Side-chain replacements in a minibinder against RuvC

The target was the crossover junction endodeoxyribonuclease RuvC from the Patescibacteria group: MRVLGVDPGFDRLGLAVVEGNPSKPTLVWSACVTPAKGSPEVRLAAVSAAVARAIKTYTPEVLAIEKLFFSTNRKTALKVGEARGAVLATAGAHELAVAEYSPQEVKLAVTGHGAADKTAIARMLPRLLTLPPKKRRDDELDAIAIALAGLSTPPR

The starting design was a minibinder of 67 residues: QTIEEVKVDVQKMKAKVKAQRQKVEAAKAAGDRELALDHADKLNDHISDLNADILYLEQLIELEAAQ

Folding the sequences together gives this model.
Amino acid sequence: MRVLGVDPGFDRLGLAVVEGNPSKPTLVWSACVTPAKGSPEVRLAAVSAAVARAIKTYTPEVLAIEKLFFSTNRKTALKVGEARGAVLATAGAHELAVAEYSPQEVKLAVTGHGAADKTAIARMLPRLLTLPPKKRRDDELDAIAIALAGLSTPPR
Amino acid sequence: QTIEEVKVDVQKMKAKVKAQRQKVEAAKAAGDRELALDHADKLNDHISDLNADILYLEQLIELEAAQ
Repeated sequence: MRVLGVDPGFDRLGLAVVEGNPSKPTLVWSACVTPAKGSPEVRLAAVSAAVARAIKTYTPEVLAIEKLFFSTNRKTALKVGEARGAVLATAGAHELAVAEYSPQEVKLAVTGHGAADKTAIARMLPRLLTLPPKKRRDDELDAIAIALAGLSTPPR
Repeated sequence: QTIEEVKVDVQKMKAKVKAQRQKVEAAKAAGDRELALDHADKLNDHISDLNADILYLEQLIELEAAQ
């Protein structure tokens, strides 16, 4: 099974493709993409293009995304929501199934504990799959974790 | 990149985190909640970069030790 995980953060888009099964996951590809700055339509088009490129290149069976989370910064919450909408619309245009996971489900899939903190996720990922040495922001690591949740608890 | 080069990157990013944290505290002291939230978002962005540098440094040290 091959899963595309997406983390539509404030200024950055986390993308990861993971394949295999929960016992032997393999990282196919990951990236942290910074959408082109400019008007909302230019930025959102860049988000859509990055997701579409990943779908075409890696042919995932499902797109995994985290359920909407609360942010105390209203500007950030709005921008995350817009980016999330672009991701979902792109998946729909490619007839790609979407699975949503809570933050607790993602943490459980990676660490075995639904209440684990973010540093626990980052430390556990190298124990679950081979991560080539690379500077990876938490947006990219979170996308890998989301993809693993999709692999571990696939949609029907 | 070498281990020593990444150690330098870690120190530079620690300085950015410290400077940004001071901006958050100054905005709070001024009672400017919106500015404090904007600075806090940038602080979290710098912390993400710092953590990326630290994790990469750990990977390089682990590889060297395995050789």

All structures were computed, and every effect on binding was a judgment drawn from a predicted interface, with nothing measured.

The site was largely basic, centred on a target loop that ran through Pro133, Lys134, Lys135, Arg136 and Arg137 to a helix at Asp138. The binder lay against it mainly through its second helix, reaching the target's Asn73, Lys75 and Thr76 at one end and Arg123 at the other. Each step was made on the baseline, meaning the best design up to that point.

Step 1 changed binder Ser48 to Asn and Leu63 to Arg. The serine had hydrogen-bonded to target Asp138, and the leucine had grazed target Pro133. Basically, the pair pushed predicted binding downward. Both new residues rested against the same partners, but binder Asp45 lost its salt bridges to target Arg12 and Arg137 and came near target Asp11. Trading attraction for repulsion there may have caused the loss.

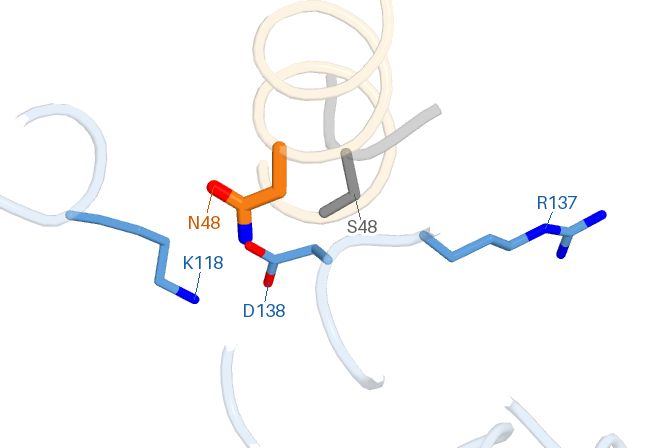
Binder Ser48 to Asn, with the old side chain gray, the new one orange, and target Lys118, Arg137 and Asp138 blue. The close-ups each come from a single predicted structure, whose polar contacts are dashed; the text goes by what most predictions agree on, which may be fewer bonds.

Step 2 changed binder Gln1 to His and Ala52 to Val. Gln1 had hydrogen-bonded to target Lys135, while Ala52 had lightly touched target Lys135, Arg136 and Arg137. With these replacements, the predicted affinity fell sharply. No reliable bound arrangement emerged. A branched valine may have crowded the loop, though neither change was tested alone.

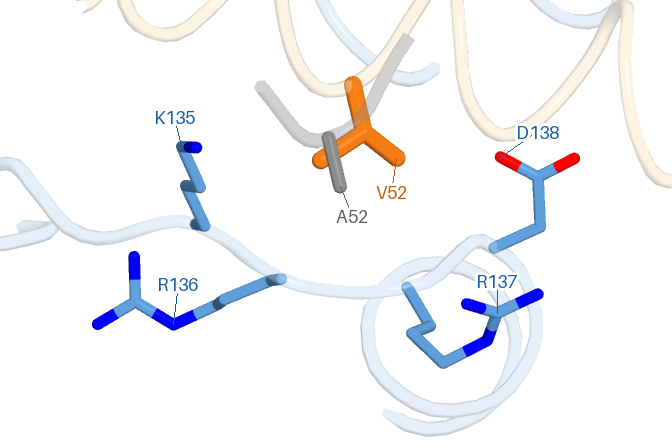
Binder Ala52 to Val, beside target Lys135, Arg136, Arg137 and Asp138.

Step 3 changed binder Ser48, the hydrogen-bond partner of target Asp138, to Asp. Introduced into the baseline, it produced a loss in computed binding. The binder's placement became uncertain, but repulsion between neighbouring carboxylates was a plausible cause.

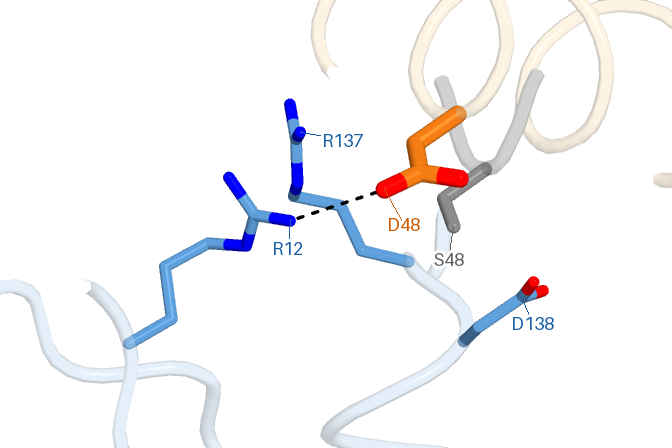
Binder Ser48 to Asp, beside target Arg12, Arg137 and Asp138.

Step 4 changed binder Ala52, which had skimmed the target loop, to Gln. Under this replacement, the interface was predicted to become much weaker. The complex could not be modelled with confidence, perhaps because a position so close to the loop had no room for a long side chain.

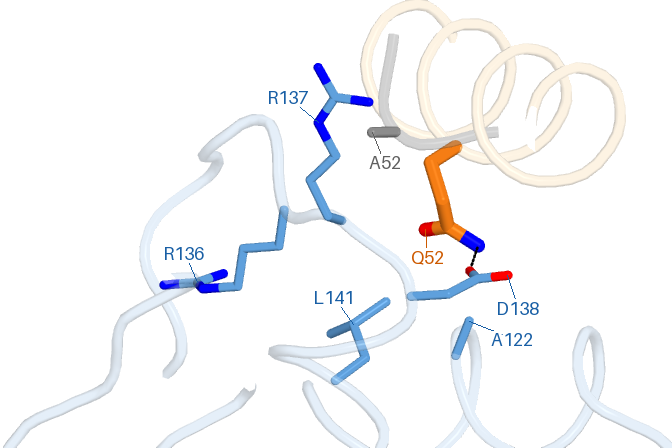
Binder Ala52 to Gln, with target Ala122, Arg136, Arg137, Asp138 and Leu141.

Step 5 changed binder Asp53 to Leu and Leu63 to Tyr. Asp53 had formed a salt bridge with target Lys135, and Leu63 had just reached target Pro133. Basically, the two lowered expected binding. The new leucine lay against Lys135 and the tyrosine against Pro133, while binder Asp45, Ser48 and Gln59 each lost a polar contact. The added packing apparently did not repay these losses.

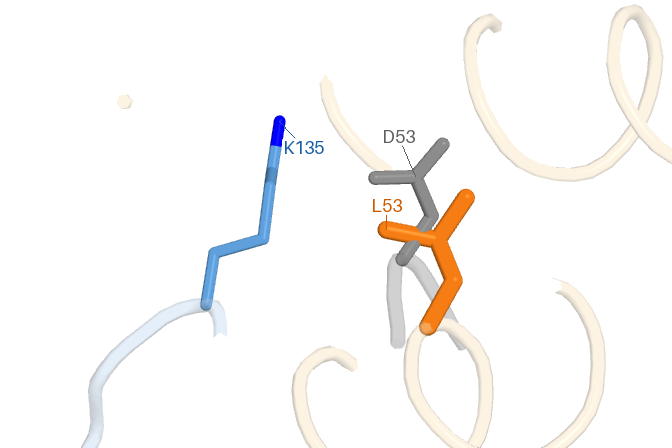
Binder Asp53 to Leu, beside target Lys135.

Step 6 changed binder Glu34 to Tyr and Ser48 to Tyr. The glutamate had brushed target Lys75, and the serine had bonded to target Asp138. With both tyrosines, modelled affinity fell steeply. There was no trustworthy structure to inspect, although bulk at position 48 was one possible cause.

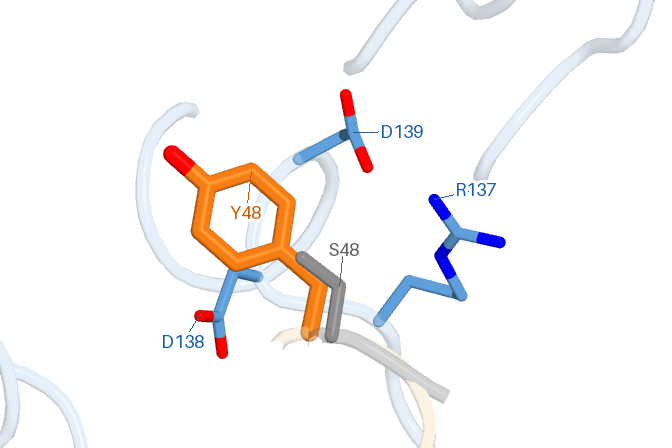
Binder Ser48 to Tyr, beside target Arg137, Asp138 and Asp139.

Step 7 changed binder Asp45 to Gly and Ser48 to Gln. Asp45 had paired with target Arg12 and Arg137, one helical turn from the serine's bond to target Asp138. Introduced into the baseline, these replacements produced a predicted loss in binding. The new contacts could not be established. Glycine removed a charge and tends to loosen helices, either of which may have contributed.

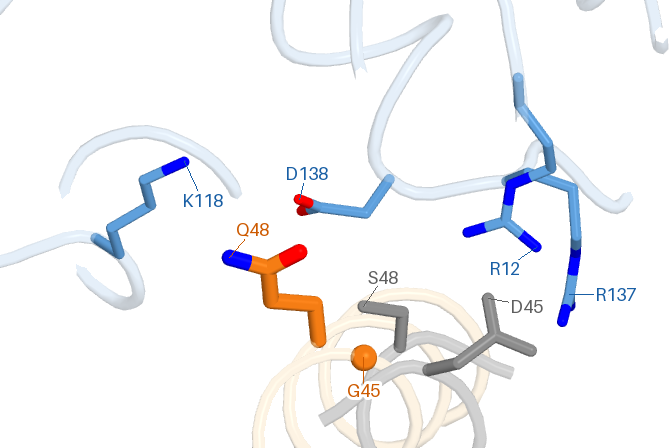
Binder Ser48 to Gln and Asp45 to Gly, with target Arg12, Lys118, Arg137 and Asp138.

Step 8 changed binder Glu58 to Arg, reversing a charge that had formed a salt bridge with target Arg123. Under this replacement, the modelled interface became neither appreciably stronger nor weaker. The arginine found no lasting partner, which suggested that the bridge had been dispensable. The baseline kept Glu58.

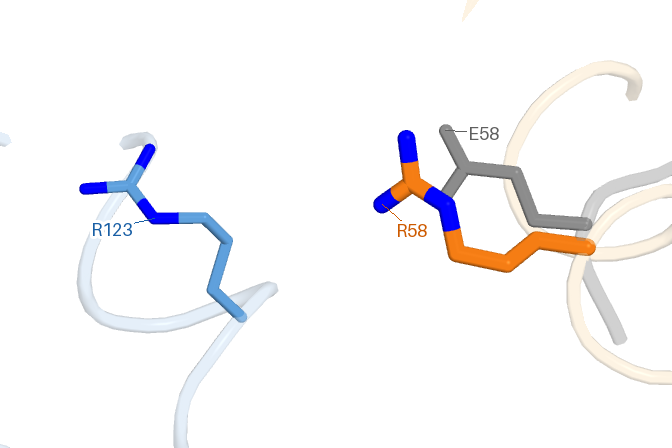
Binder Glu58 to Arg, beside target Arg123.

Step 9 changed binder Ala15 to Asp, at a first-helix position with no consistent target contact. Basically, it pushed computed binding downward. The bound arrangement became doubtful, and contacts did not explain the result.

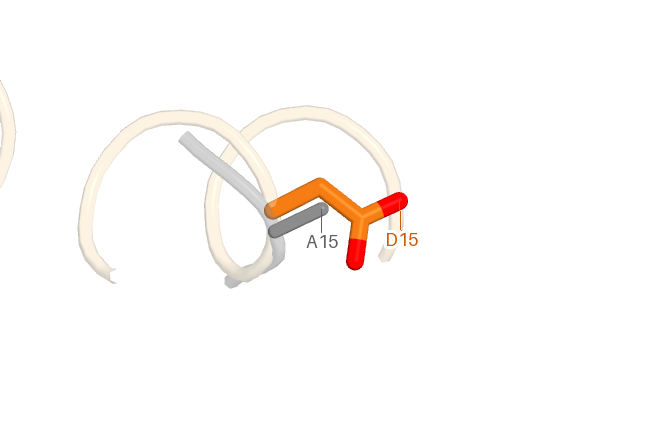
Binder Ala15 to Asp, with no target residue near enough to draw.

Step 10 changed binder Ala52 to Ser and Leu55 to Phe. Ala52 had skimmed the target loop, and Leu55 had only grazed target Ala122 and Leu141. With this pair, predicted affinity rose, and both replacements entered the baseline. Ser52 hydrogen-bonded to the backbone of target Asp138, while Phe55 settled against target Ala122, Arg123, Pro126, Leu131 and Leu141. The ring probably filled a largely nonpolar patch, and serine offered a hydroxyl with little extra bulk, but their contributions could not be separated. The gain came although binder Asp45 lost its bridge to target Arg137 and binder Ser48 went from bonding with Asp138 to simply resting on it.

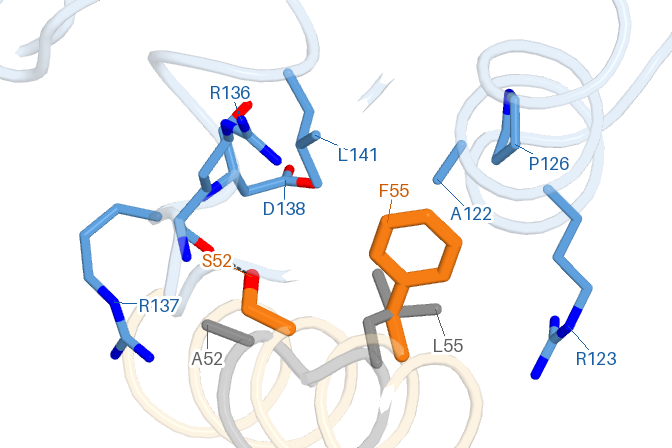
Binder Leu55 to Phe and Ala52 to Ser, with target residues including Ala122, Arg123, Pro126, Asp138 and Leu141.

Step 11 changed binder Gln59 to Thr. In the new baseline, the glutamine had hydrogen-bonded to the backbone of target Leu131 and leaned on target Pro133. Introduced there, threonine produced a large loss in predicted binding. The binder could no longer be placed reliably. Threonine was probably too short to reach that backbone, and it also suits helices less well.

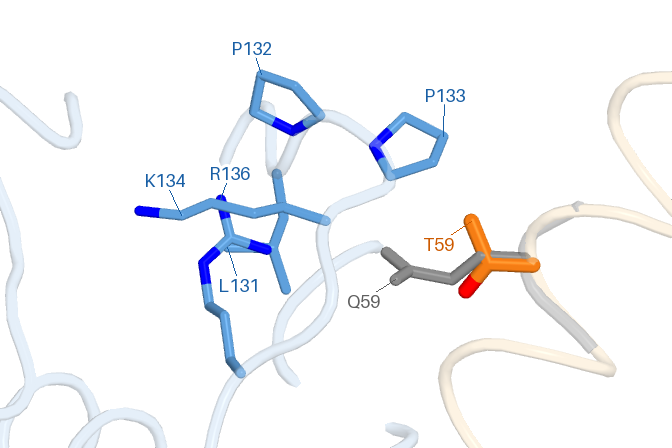
Binder Gln59 to Thr, laid onto the earlier design's pose, with target Leu131, Pro132, Pro133, Lys134 and Arg136.

Step 12 changed binder Gln1 to Met and Glu58 to Phe. Gln1 by then only brushed target Lys135, while Glu58 still paired with target Arg123. Under these replacements, the interface was expected to become far weaker. No dependable complex emerged. Since step 8 had given up the same bridge harmlessly, the phenylalanine itself or the methionine seemed a likelier cause than the missing charge.

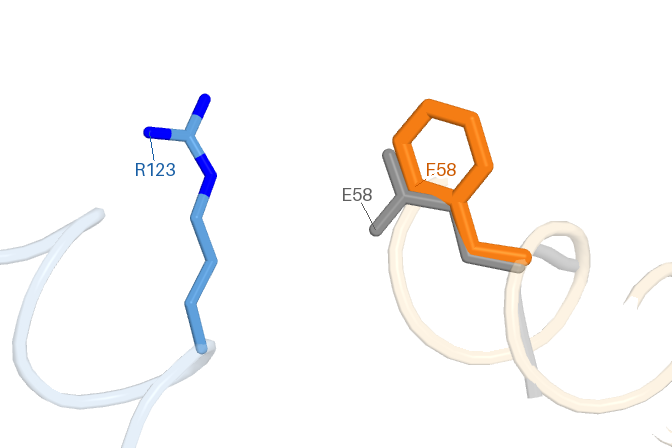
Binder Glu58 to Phe, beside target Arg123.

Step 13 changed binder Gln1 to Lys and Asp38 to Glu. Gln1 had grazed target Lys135, and Asp38 had held target Asn73 by a hydrogen bond and target Lys75 by a salt bridge. Basically, the pair drove predicted binding down. Neither new residue kept a steady contact. Binder Leu37 and Asp41 stopped packing against Asn73, and binder Asp9 lost its bridge to Lys135, although binder Asp45 and Ser48 regained polar contacts. Glutamate's extra length may have spoiled a close fit, and the new lysine may have repelled Lys135.

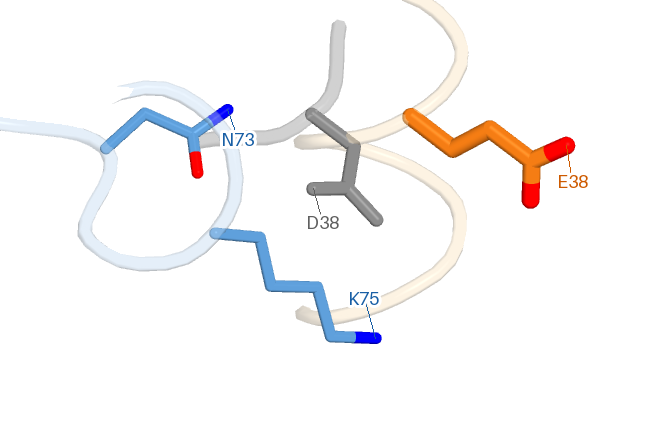
Binder Asp38 to Glu, beside target Asn73 and Lys75.

Step 14 changed binder Ser52 to Asp and Gln59 to Asp. They had bonded to the target backbone at Asp138 and Leu131, respectively. With the two aspartates, computed affinity fell heavily. The structure was too uncertain to read, but a charged aspartate cannot donate a side-chain hydrogen bond, which may have mattered more than its attraction to a basic loop.

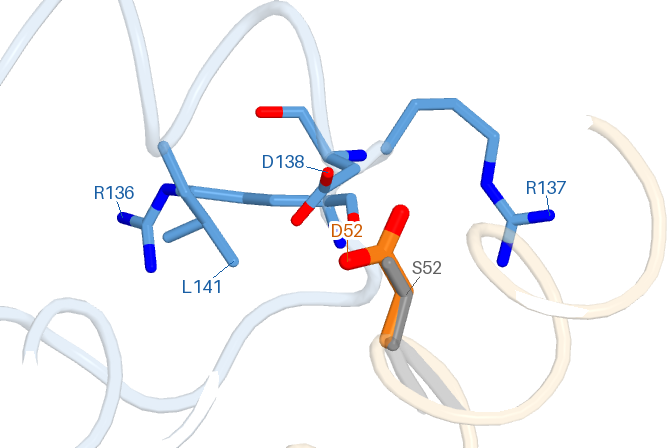
Binder Ser52 to Asp, laid onto the earlier design's pose, with target Arg136, Arg137, Asp138 and Leu141.

Step 15 changed binder Ser48 to Tyr alone, where the serine had rested on target Asp138. Introduced into the baseline, it produced a large predicted loss in binding. The tyrosine touched both Asp138 and target Lys118, so lost contacts offered no explanation. Its ring may have been too bulky for the helix to seat well.

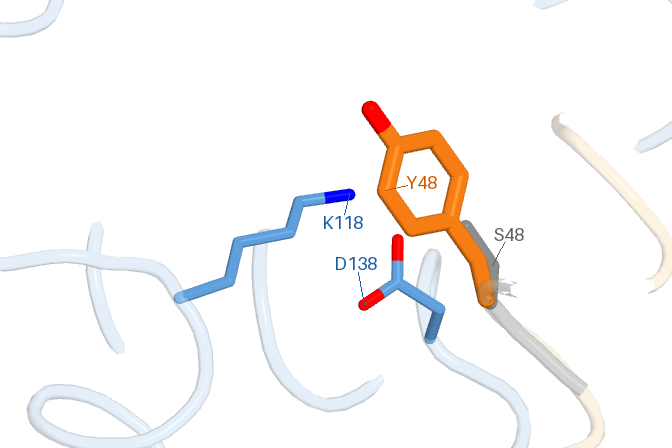
Binder Ser48 to Tyr, beside target Lys118 and Asp138.

Step 16 changed binder Asp45 to Arg and Ser48 to Asn. Asp45 had sat near the like charge of target Asp11, and Ser48 against target Asp138. Under this pair, the interface was predicted to become stronger, and both were carried forward. Arg45 formed a salt bridge with Asp11 and lay against target Arg12, and Asn48 stayed on Asp138, though binder Asp53 lost its bridge to target Lys135. Turning repulsion into attraction was a likely reason, but neither replacement was isolated. Asn48 had also appeared in the predicted loss of step 1, so its own effect remained unclear.

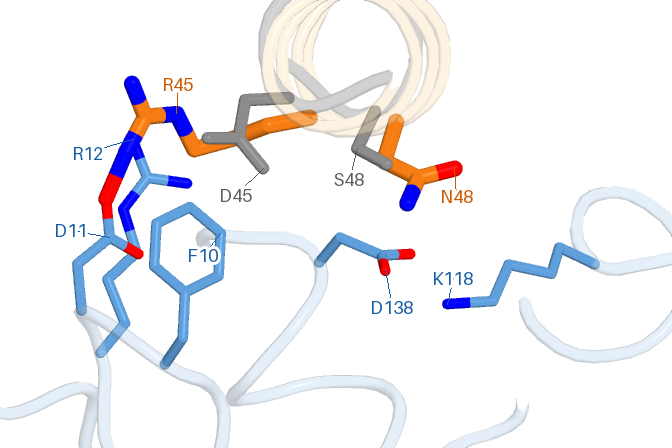
Binder Asp45 to Arg and Ser48 to Asn, with target Phe10, Asp11, Arg12, Lys118 and Asp138.

Step 17 changed binder Val6 to Gln, in the first helix, where the valine had made no regular target contact. Basically, this pushed predicted binding upward, and Gln6 was kept. It only brushed target Lys135, while binder Ser52 moved its backbone hydrogen bond from target Asp138 to target Arg136. A small adjustment against the loop was possible, but the contacts did not clearly explain the gain.

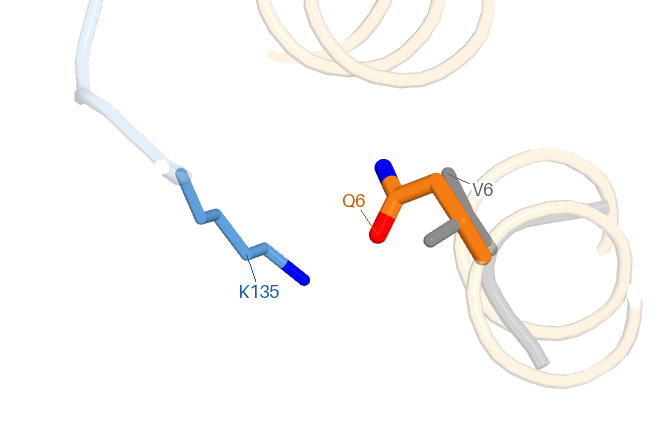
Binder Val6 to Gln, beside target Lys135.

The best design overall therefore carried Val6 to Gln, Asp45 to Arg, Ser48 to Asn, Ala52 to Ser and Leu55 to Phe. Its interface was modelled with confidence, and it was predicted to bind far better than the start.

Its sequence was: QTIEEQKVDVQKMKAKVKAQRQKVEAAKAAGDRELALDHADKLNRHINDLNSDIFYLEQLIELEAAQ

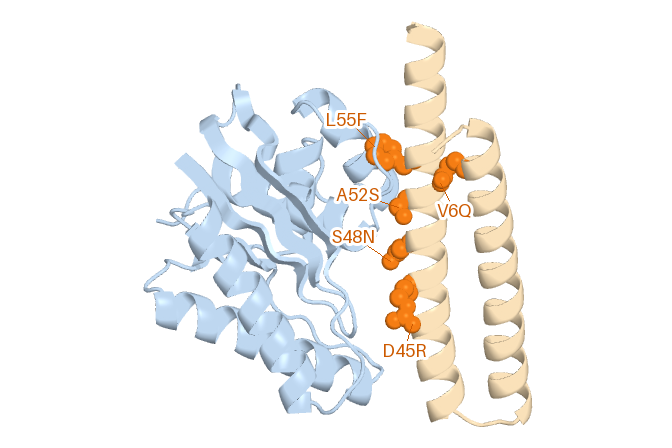
The whole final complex, with the target pale blue, the binder pale orange and the side chains that differ from the start as orange spheres.

The predictions favored a binder whose second helix matched the target locally, rather than simply offering acid to a basic surface. At one end, binder Leu37, Asp38 and Asp41 met target Asn73, Lys75 and Thr76. In the middle, binder Arg45 paired with target Asp11, and binder Asp49 with target Arg12 and Arg137. Farther along, the binder's aromatic Phe55 covered the patch between target Ala122 and Leu141, its Tyr56 and Leu63 lay on target Pro133, and its long amide Gln59 reached the backbone of target Leu131. From the first helix, binder Asp9 held target Lys135, with a polar Gln6 close by.

Near the loop, the predictions preferred compact, neutral side chains on the binder, namely Ser or Asn at 48 and Ser at 52. They disfavored Tyr or Asp at 48, Gln at 52, Thr at 59 and Asp at 15. On the weaker evidence of paired replacements, they also argued against Val or Asp at 52, a longer acid at 38 and an aromatic ring at 58.